Editing an antibody against L-rhamnose mutarotase

The target is L-rhamnose mutarotase: MIRKAFVMAVNPDAHAEYQRRHTPIWPELESVLKAHGAHHYSIFLDETRNLLFGVVEIESEERWNAVAQTAECQRWWQHMADVMPSHPDNSPVSQALREVFYLE

The starting antibody Fv, with heavy (HC) and light (LC) chains each numbered sequentially: VH: EVQLVQSGAEVKKPGESLKISCKGSGYDYTPNLVGWVRQMPGKGLEWMGIIAINNSRSRYSPSFQGQVTISADKSITTAYLQWSSLKASDTAMYYCAREDPGHSFDYWGQGTLVTVSS VL: DIVMTQTPLSSPVTLGQPASISCRSSQSDLEYAYFTTLSWLQQRPGQPPRLLIYDIYDRASGVPDRFSGSGAGTDFTLKISRVEAEDVGVYYCMQSTYDDVTFGGGTKVEIK

Folding the sequences together gives this model.
Amino acid sequence: MIRKAFVMAVNPDAHAEYQRRHTPIWPELESVLKAHGAHHYSIFLDETRNLLFGVVEIESEERWNAVAQTAECQRWWQHMADVMPSHPDNSPVSQALREVFYLE
Amino acid sequence: EVQLVQSGAEVKKPGESLKISCKGSGYDYTPNLVGWVRQMPGKGLEWMGIIAINNSRSRYSPSFQGQVTISADKSITTAYLQWSSLKASDTAMYYCAREDPGHSFDYWGQGTLVTVSS
Amino acid sequence: DIVMTQTPLSSPVTLGQPASISCRSSQSDLEYAYFTTLSWLQQRPGQPPRLLIYDIYDRASGVPDRFSGSGAGTDFTLKISRVEAEDVGVYYCMQSTYDDVTFGGGTKVEIK
């Protein structure tokens, strides 16, 4: 298992709506994530800075990166684009974080 | 392997229109974002803008807004850079580059030399 | 608008000696540091640019370990530990935000 962490942003006026849309996420997106080997996926909100911190365990980089090519993920990104900063292809603005500590 | 193949060199006169292309291949993992970069003779690199191939949404550098048109054809995985009326100052090398999710330009086209002279 | 200032403009270096290239960003907004990344490109004579370093520190595939990147905040450095003949060319820093890209003015590395 590979641990991934990343930061994204959410619009200042969209905190509650962001959470609502993940309670739950679309069943089609959940299925795609699990089929591509994602486990223990959490997203944490920093309300003061409008930042979202994601942590996920993945089975492989290749399968994780393939999620972006699925129609399910692309529909989800389009759905989320009005509540968070995103690129022209609707993918979320994000940056990878480096793991500096892990305790099993 | 990802490749970006650009259309051939162009020699034009001021006032003429031009459309150059950048075709992507290497289909296992389709890049959605293609950027355009200008390099004037003997000068550095200038970012012109970016386009999402799958939906044709583009964004321009402020310096190039209104000066060029960036477009795409999803069916052949191709981005375009287009002028309605060329100027001599448009003489430059034009590169396309793939932007991956980490926003690095990890693959570059070979360049298209555009020469605009009377 | 972000301005990326590179120094020096030209770096003549003796074969086998180190070279160091600096890049400074005019942007000082630390609240958005997570969505700003810095890369280094190499352009050999007559060739398109090539990615050397991404995410400040990380070498792109096939880049020799004599190239290293470092930096924080607004100040970034590319180092070549031992310059080889094939390293001749122009080096650019590139700052990317989520929808904007800015290049430094370039540093020419040449053998003296």

All structures and binding changes described here are computed predictions, not laboratory measurements.

Q: HC Tyr29 rests on target Gln69, and HC Leu33 on the target's His87, Pro88 and Asp89 loop. LC Ala33 grazes target Gln95, and LC Tyr98 meets target Val93. What does HC Y29N+L33F with LC A33G+Y98R do?

A: It is predicted to impair binding, so the starting design remains the baseline. No reliable pose emerges to show which edit is responsible.

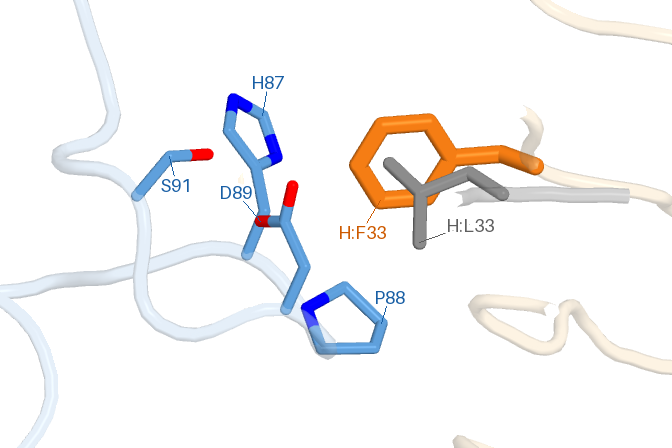
HC L33F beside target His87, Pro88 and Asp89, with the old side chain gray, the new one orange and target residues blue. Here and below, any dashes link polar atoms that lie close in one sampled model; the discussion ignores those that don't recur across predictions.

Q: LC Tyr34 touches target Val7 and Leu51. LC Phe35 covers a patch of target strands (Val7, Met8, Ala9, Leu51, Val93 and Ser94), and its backbone hydrogen-bonds to target Gln95. What about LC Y34V+F35P?

A: Predicted binding is about the same, and the baseline stays. LC Val34 meets target Pro85, while LC Pro35 sits on target Val7, Met8, Ser94 and Gln95. This largely nonpolar patch apparently does not require an aromatic ring.

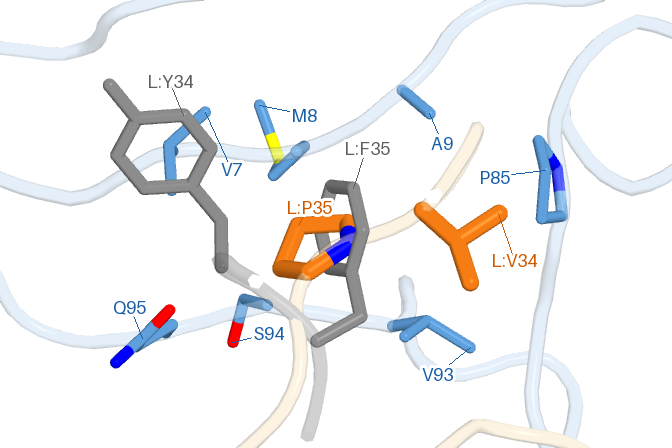
LC Y34V+F35P with target Val7, Met8, Pro85, Ser94 and Gln95.

Q: HC Arg57 lies against target Pro88, hydrogen-bonding to its backbone and to target Asn90. HC Thr30 and LC Thr36 skim target Gln69 and Gln95, respectively. How does HC T30V+R57F with LC T36Y fare?

A: The variant is predicted to impair binding severely and cannot be placed with confidence. Phenylalanine cannot supply arginine's hydrogen bonds, which may contribute.

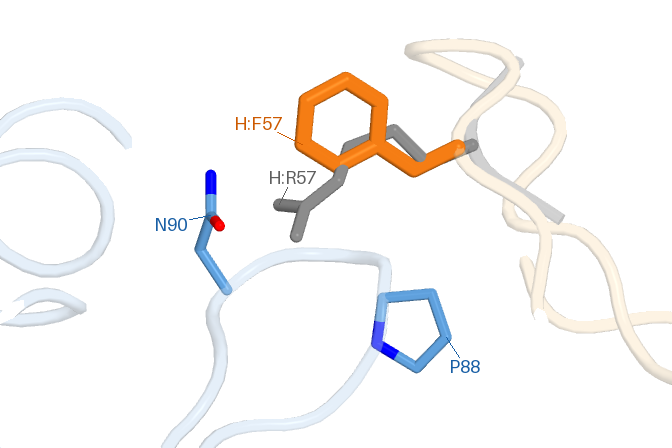
HC R57F beside target Pro88 and Asn90.

Q: HC Ile50 brushes target Pro88, and HC Asn55 hydrogen-bonds to that proline's backbone. What follows from HC I50V+N55S?

A: The pair is predicted to impair binding. The pose is uncertain, but serine may be too short to keep the hydrogen bond.

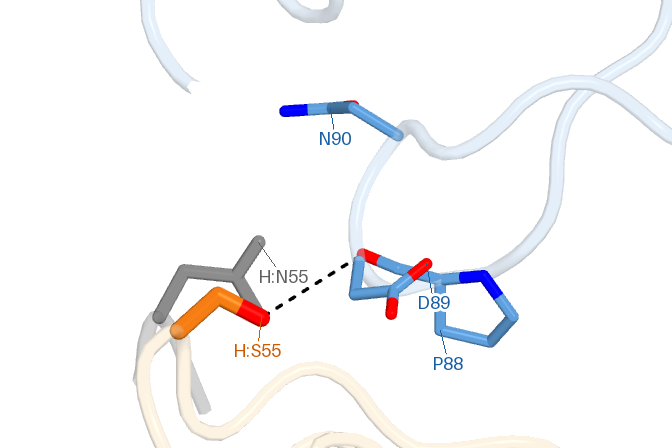
HC N55S near target Pro88, Asp89 and Asn90.

Q: HC Ile50, Arg57 and Arg59 gather around target Pro88, while LC Tyr34 touches target Val7 and Leu51. What happens with HC I50L+R57K+R59S and LC Y34S?

A: Predicted binding hardly moves, and the edits are dropped. In a shifted pose, HC Leu50 and Lys57 contact target Pro88, but the arginine's hydrogen bonds are gone and neither serine holds a contact. LC Asp99 gains a hydrogen bond to target His87, perhaps offsetting the losses.

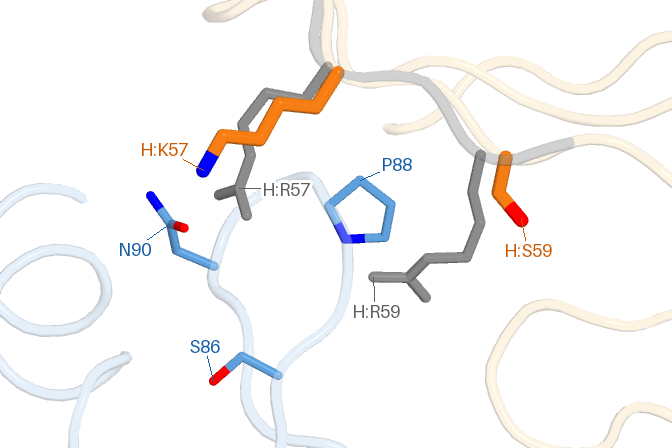
HC R57K+R59S with target Ser86, Pro88 and Asn90.

Q: HC Arg57 bonds to target Pro88 and Asn90, LC Ala33 grazes target Gln95, and LC Tyr34 and Phe35 cover the strand patch. What does HC R57K with LC A33G+Y34K+F35I do?

A: It leaves predicted binding roughly unchanged, so the baseline stands. The pose shifts, HC Lys57 keeps only its packing against target Pro88, and LC Gly33 and Lys34 make no lasting contact. LC Ile35 covers much of the patch, and LC Tyr32 reaches target Ala9, Val10 and Asn11, which may compensate.

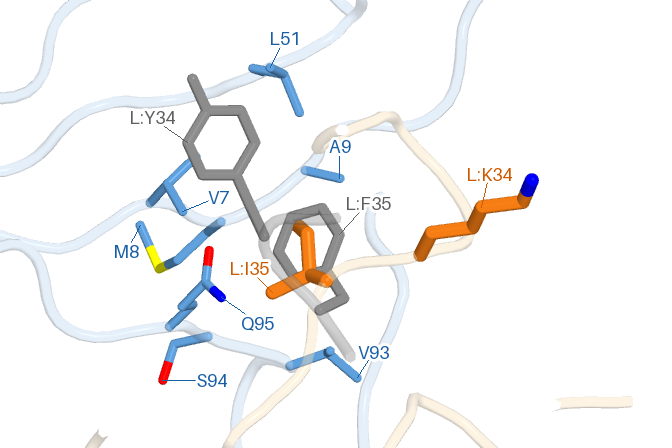
LC Y34K+F35I with target Met8, Ala9, Leu51 and Val93.

Q: HC Tyr29 contacts target Gln69, LC Phe35 the strand patch, and LC Tyr98 target Val93. How does HC Y29N with LC F35L+Y98V compare?

A: The variant is predicted to bind about as well as the baseline and is not kept. HC Asn29 only grazes target Gln69, but LC Leu35 retains most of the patch and LC Val98 still meets target Val93. Smaller nonpolar side chains seem adequate at both LC sites.

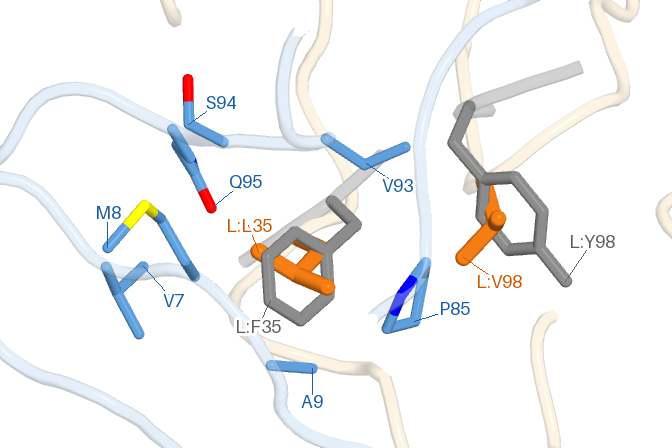
LC F35L+Y98V with target Val7, Met8, Ala9 and Val93.

Q: HC Tyr29, HC Arg59 and LC Tyr98 lean on target Gln69, Pro88 and Val93, respectively. What about HC Y29R+R59P with LC Y98L?

A: No real change in binding is predicted, and the baseline stays. HC Arg29 makes only glancing contacts, while HC Pro59 and LC Leu98 keep their predecessors' partners. LC Asp99 gains a hydrogen bond to target His87 as LC Phe35 loses its bond to target Gln95, possibly an even trade.

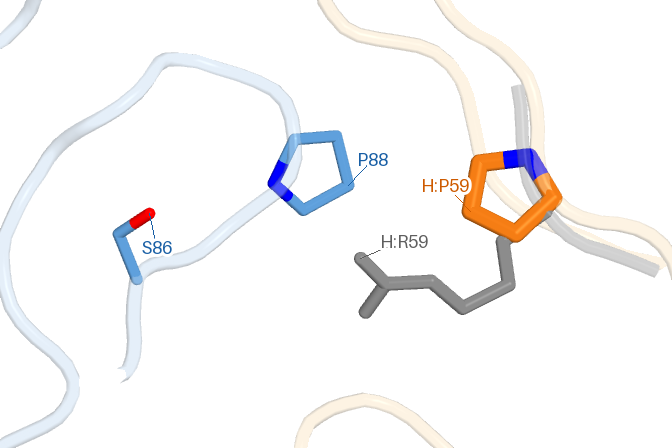
HC R59P beside target Ser86 and Pro88.

Q: HC Asn32 has no regular partner, HC Arg59 touches target Pro88, and LC Phe35 covers the strand patch. What comes of HC N32E+R59E with LC F35Y?

A: These edits are predicted to impair binding greatly, leaving no dependable pose. The glutamates might be repelled by target Asp89, or the tyrosine hydroxyl might sit poorly on the nonpolar patch.

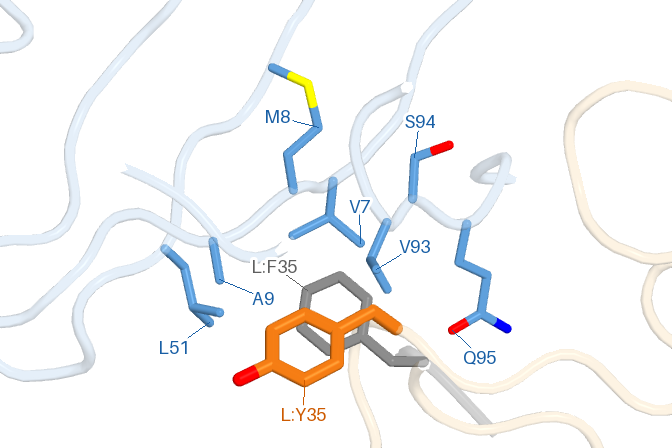
LC F35Y with target Val7, Met8, Ala9, Leu51 and Val93.

Q: HC Tyr29 meets target Gln69, HC Asn54 skims target Gln74 and Asp89, HC Arg57 holds target Pro88 and Asn90, and LC Phe35 lies on the strands. How does HC Y29F+N54Y+R57K with LC F35R fare?

A: It is predicted to impair binding sharply, and its pose is unresolved. HC R57K was tolerated in earlier combinations, so suspicion falls on the other edits, especially a charge placed on the nonpolar patch.

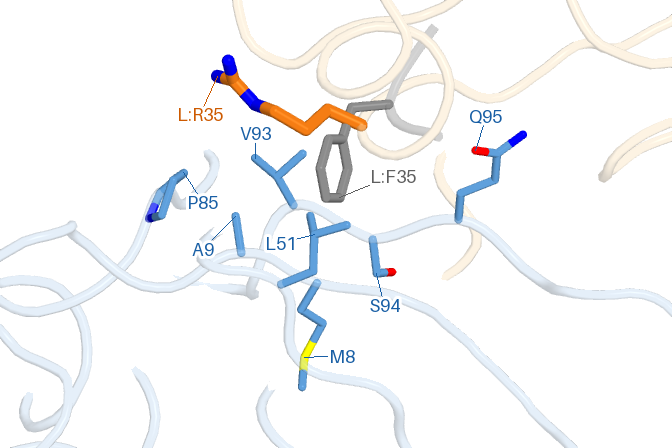
LC F35R with target Met8, Ala9, Leu51 and Val93.

Q: HC Pro31, HC Pro101 and LC Tyr32 have no stable target contacts, and LC Tyr98 touches target Val93. What does HC P31N+P101R with LC Y32D+Y98N do?

A: It is predicted to improve binding, and all four edits enter the baseline. HC Arg101 lies against target Trp77 and His87 and bonds to the latter through its own backbone. It also forms a salt bridge with target Asp89 and a hydrogen bond with target Ser91. The other new residues touch little or nothing. LC Asp99 gains a bond to target His87, while HC Arg59 leaves target Pro88 and LC Phe35 loses its backbone bond. The arginine is the likeliest contributor, since its long, positive side chain suits an aromatic and acidic neighborhood, but this variant does not isolate it.

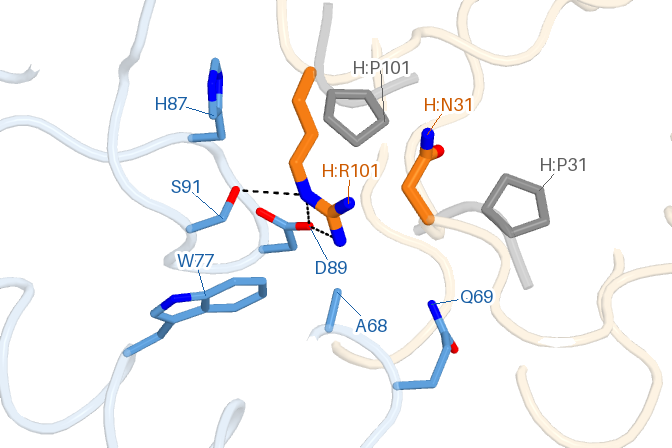
HC P31N+P101R with target Gln69, Trp77, His87, Asp89 and Ser91.

Q: HC Leu33 sits on target His87, Pro88 and Asp89. LC Ala33 now lacks a partner, and LC Tyr34 touches target Val7 and Leu51. What about HC L33M with LC A33G+Y34K?

A: Together they are predicted to improve binding and are carried forward. HC Met33 keeps the same partners, LC Gly33 skims the strand patch, and LC Lys34 makes no steady contact. HC Asn31 and LC Asp32 settle against target Gln69 and Arg49, respectively, though HC Arg101 stops packing against target His87. Flexible methionine and glycine may let the loops fit more closely. Both LC edits appeared earlier in a neutral variant, so methionine or the new context may matter.

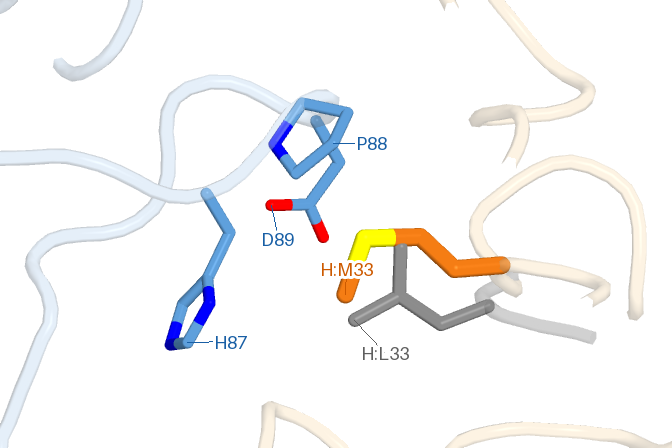
HC L33M beside target His87, Pro88 and Asp89.

Q: LC Asp32 touches target Arg49, LC Phe35 covers the strands, and LC Asp99 hydrogen-bonds to target His87. What follows from LC D32Y+F35Y+D99E?

A: The combination is predicted to impair binding heavily, with no trustworthy pose. Both variants containing LC F35Y have fared badly, though removing a negative charge beside target Arg49 or lengthening LC Asp99 could also be responsible.

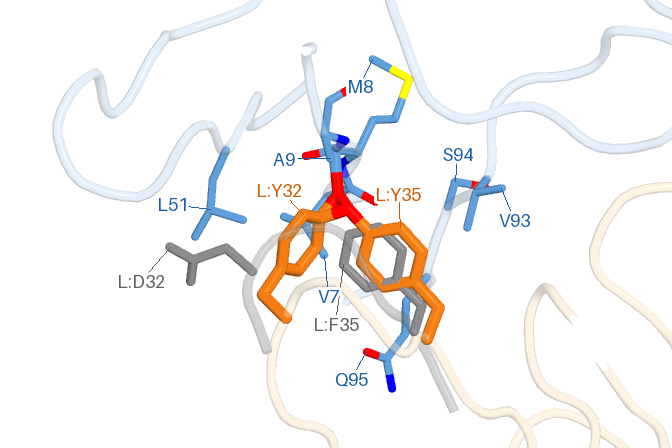
LC D32Y+F35Y with target Val7, Ala9, Leu51 and Val93.

Q: HC Met33 rests on the target's Pro88 loop, LC Asp32 on target Arg49, and LC Phe35 on the strands. How does HC M33R with LC D32E+F35S compare?

A: This variant is predicted to impair binding by a wide margin. No convincing pose is found, but replacing two nonpolar packing residues with charged or polar ones is a plausible cause.

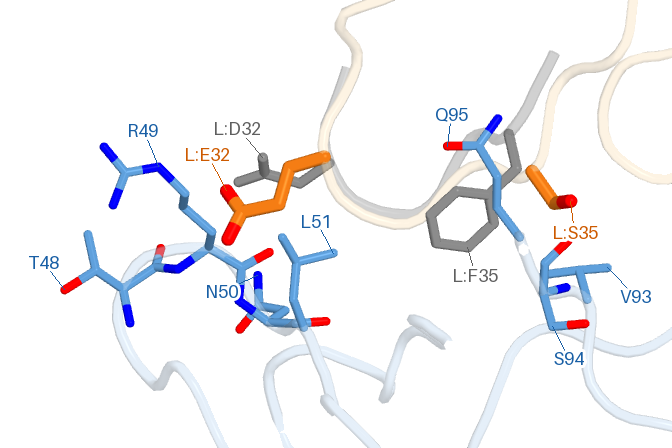
LC D32E+F35S, overlaid on the baseline's pose, with target Arg49, Leu51 and Val93.

Q: HC Arg101 lies against target Trp77 and bonds through its backbone to target His87, while LC Gly33 skims the strand patch. What does HC R101N with LC G33A do?

A: It is predicted to impair binding. HC Asn101 scarcely reaches target Trp77 and lacks the backbone bond, and LC Ala33 holds no contact. This supports a role for arginine's reach, though losing the glycine may count too.

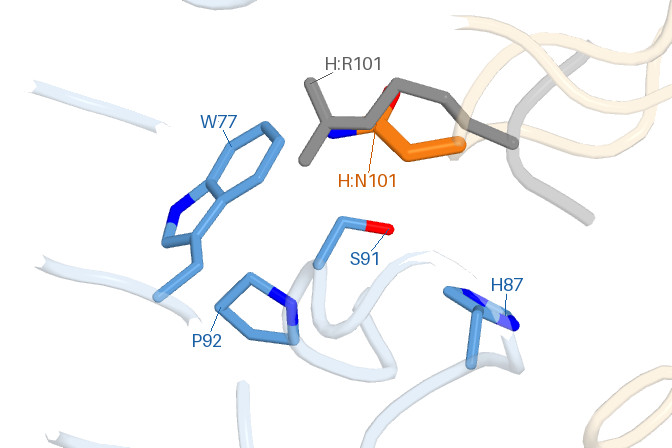
HC R101N with target Trp77, His87 and Ser91.

Q: HC Ser104 has no consistent target contact, and LC Phe35 spans the strand patch. What happens with HC S104G and LC F35V?

A: The pair is predicted to improve binding and joins the baseline. LC Val35 keeps target Met8, Ala9, Val93, Ser94 and Gln95 but gives up target Val7 and Leu51. HC Gly104 has no steady partner. HC Arg59 returns to target Pro88 and bonds to the backbone of target Ser86, while HC Arg101 reaches target Ala68. A compact valine, a more flexible HC loop or both may help the antibody seat itself.

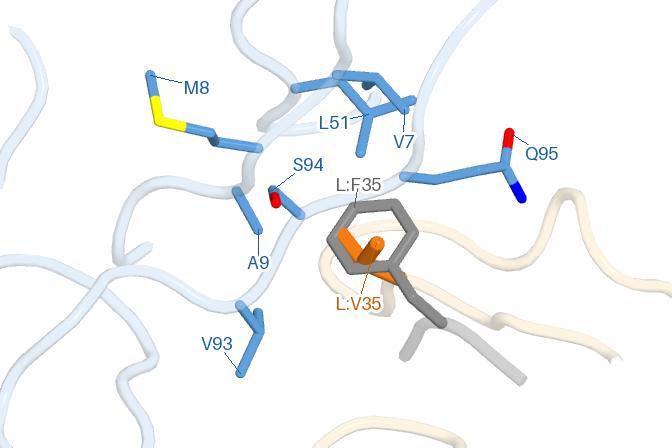
LC F35V with target Met8, Ala9, Val93, Ser94 and Gln95.

Q: HC Tyr29 now has no stable contact, and HC Arg57 holds target Pro88 and Asn90. HC Gly102 grazes target His87, and LC Asn98 brushes target Pro85 and Val93. What about HC Y29V+R57L+G102M with LC N98D?

A: It is predicted to impair binding severely. HC Val29 stays out of contact, and HC Leu57 hardly reaches target Pro88 and cannot bond to target Asn90. HC Met102 meets target Asn65, and LC Asp98 presses on target Pro85 and Val93. The lost loop contacts and a charge against nonpolar residues may outweigh the gains, which include a salt bridge from HC Arg101 to target Asp89.

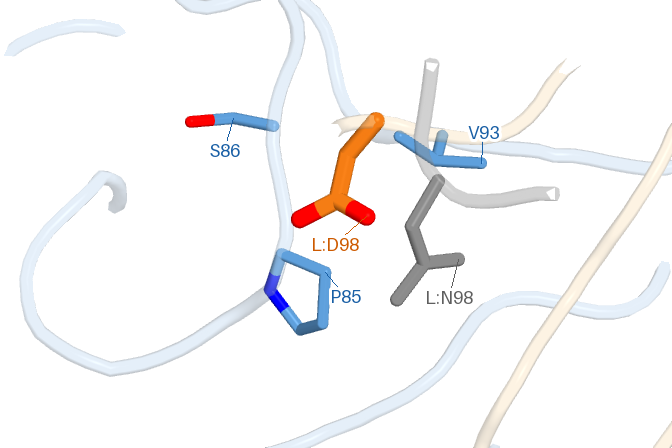
LC N98D with target Pro85, Ser86 and Val93.

The best design carries HC P31N+L33M+P101R+S104G and LC Y32D+A33G+Y34K+F35V+Y98N. It is predicted to bind far better than the start, with moderate confidence in the modelled interface.

Its sequence: VH: EVQLVQSGAEVKKPGESLKISCKGSGYDYTNNMVGWVRQMPGKGLEWMGIIAINNSRSRYSPSFQGQVTISADKSITTAYLQWSSLKASDTAMYYCAREDRGHGFDYWGQGTLVTVSS VL: DIVMTQTPLSSPVTLGQPASISCRSSQSDLEDGKVTTLSWLQQRPGQPPRLLIYDIYDRASGVPDRFSGSGAGTDFTLKISRVEAEDVGVYYCMQSTNDDVTFGGGTKVEIK

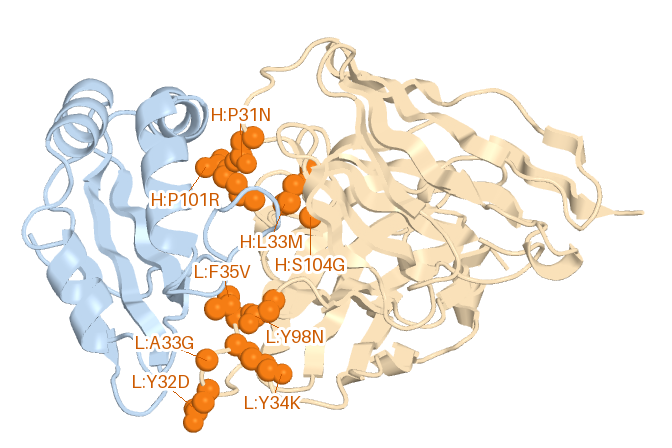
The final complex, with the target pale blue, the binder pale orange and side chains that differ from the start as orange spheres.

The predictions favor a binder that holds both the target's Ser86 to Ser91 loop and its strand patch, although no edit was tested alone. Around the loop, they favor a flexible nonpolar side chain such as HC Met33, hydrogen-bonding partners at HC Asn55, HC Arg57 and LC Asp99, and a long HC Arg101 reaching target Trp77. Lysine can be tolerated at HC 57. On the strands, they favor a compact nonpolar residue such as LC Val35, with LC Asp32 and Gly33 beside target Arg49. Aromatic rings appear dispensable at LC 34, 35 and 98.

The choices to avoid, each seen only in variants with poorer predicted binding, are tyrosine, serine or arginine at LC 35, phenylalanine or arginine at HC 33, a nonpolar residue at HC 57, serine at HC 55, and a charge at LC 98.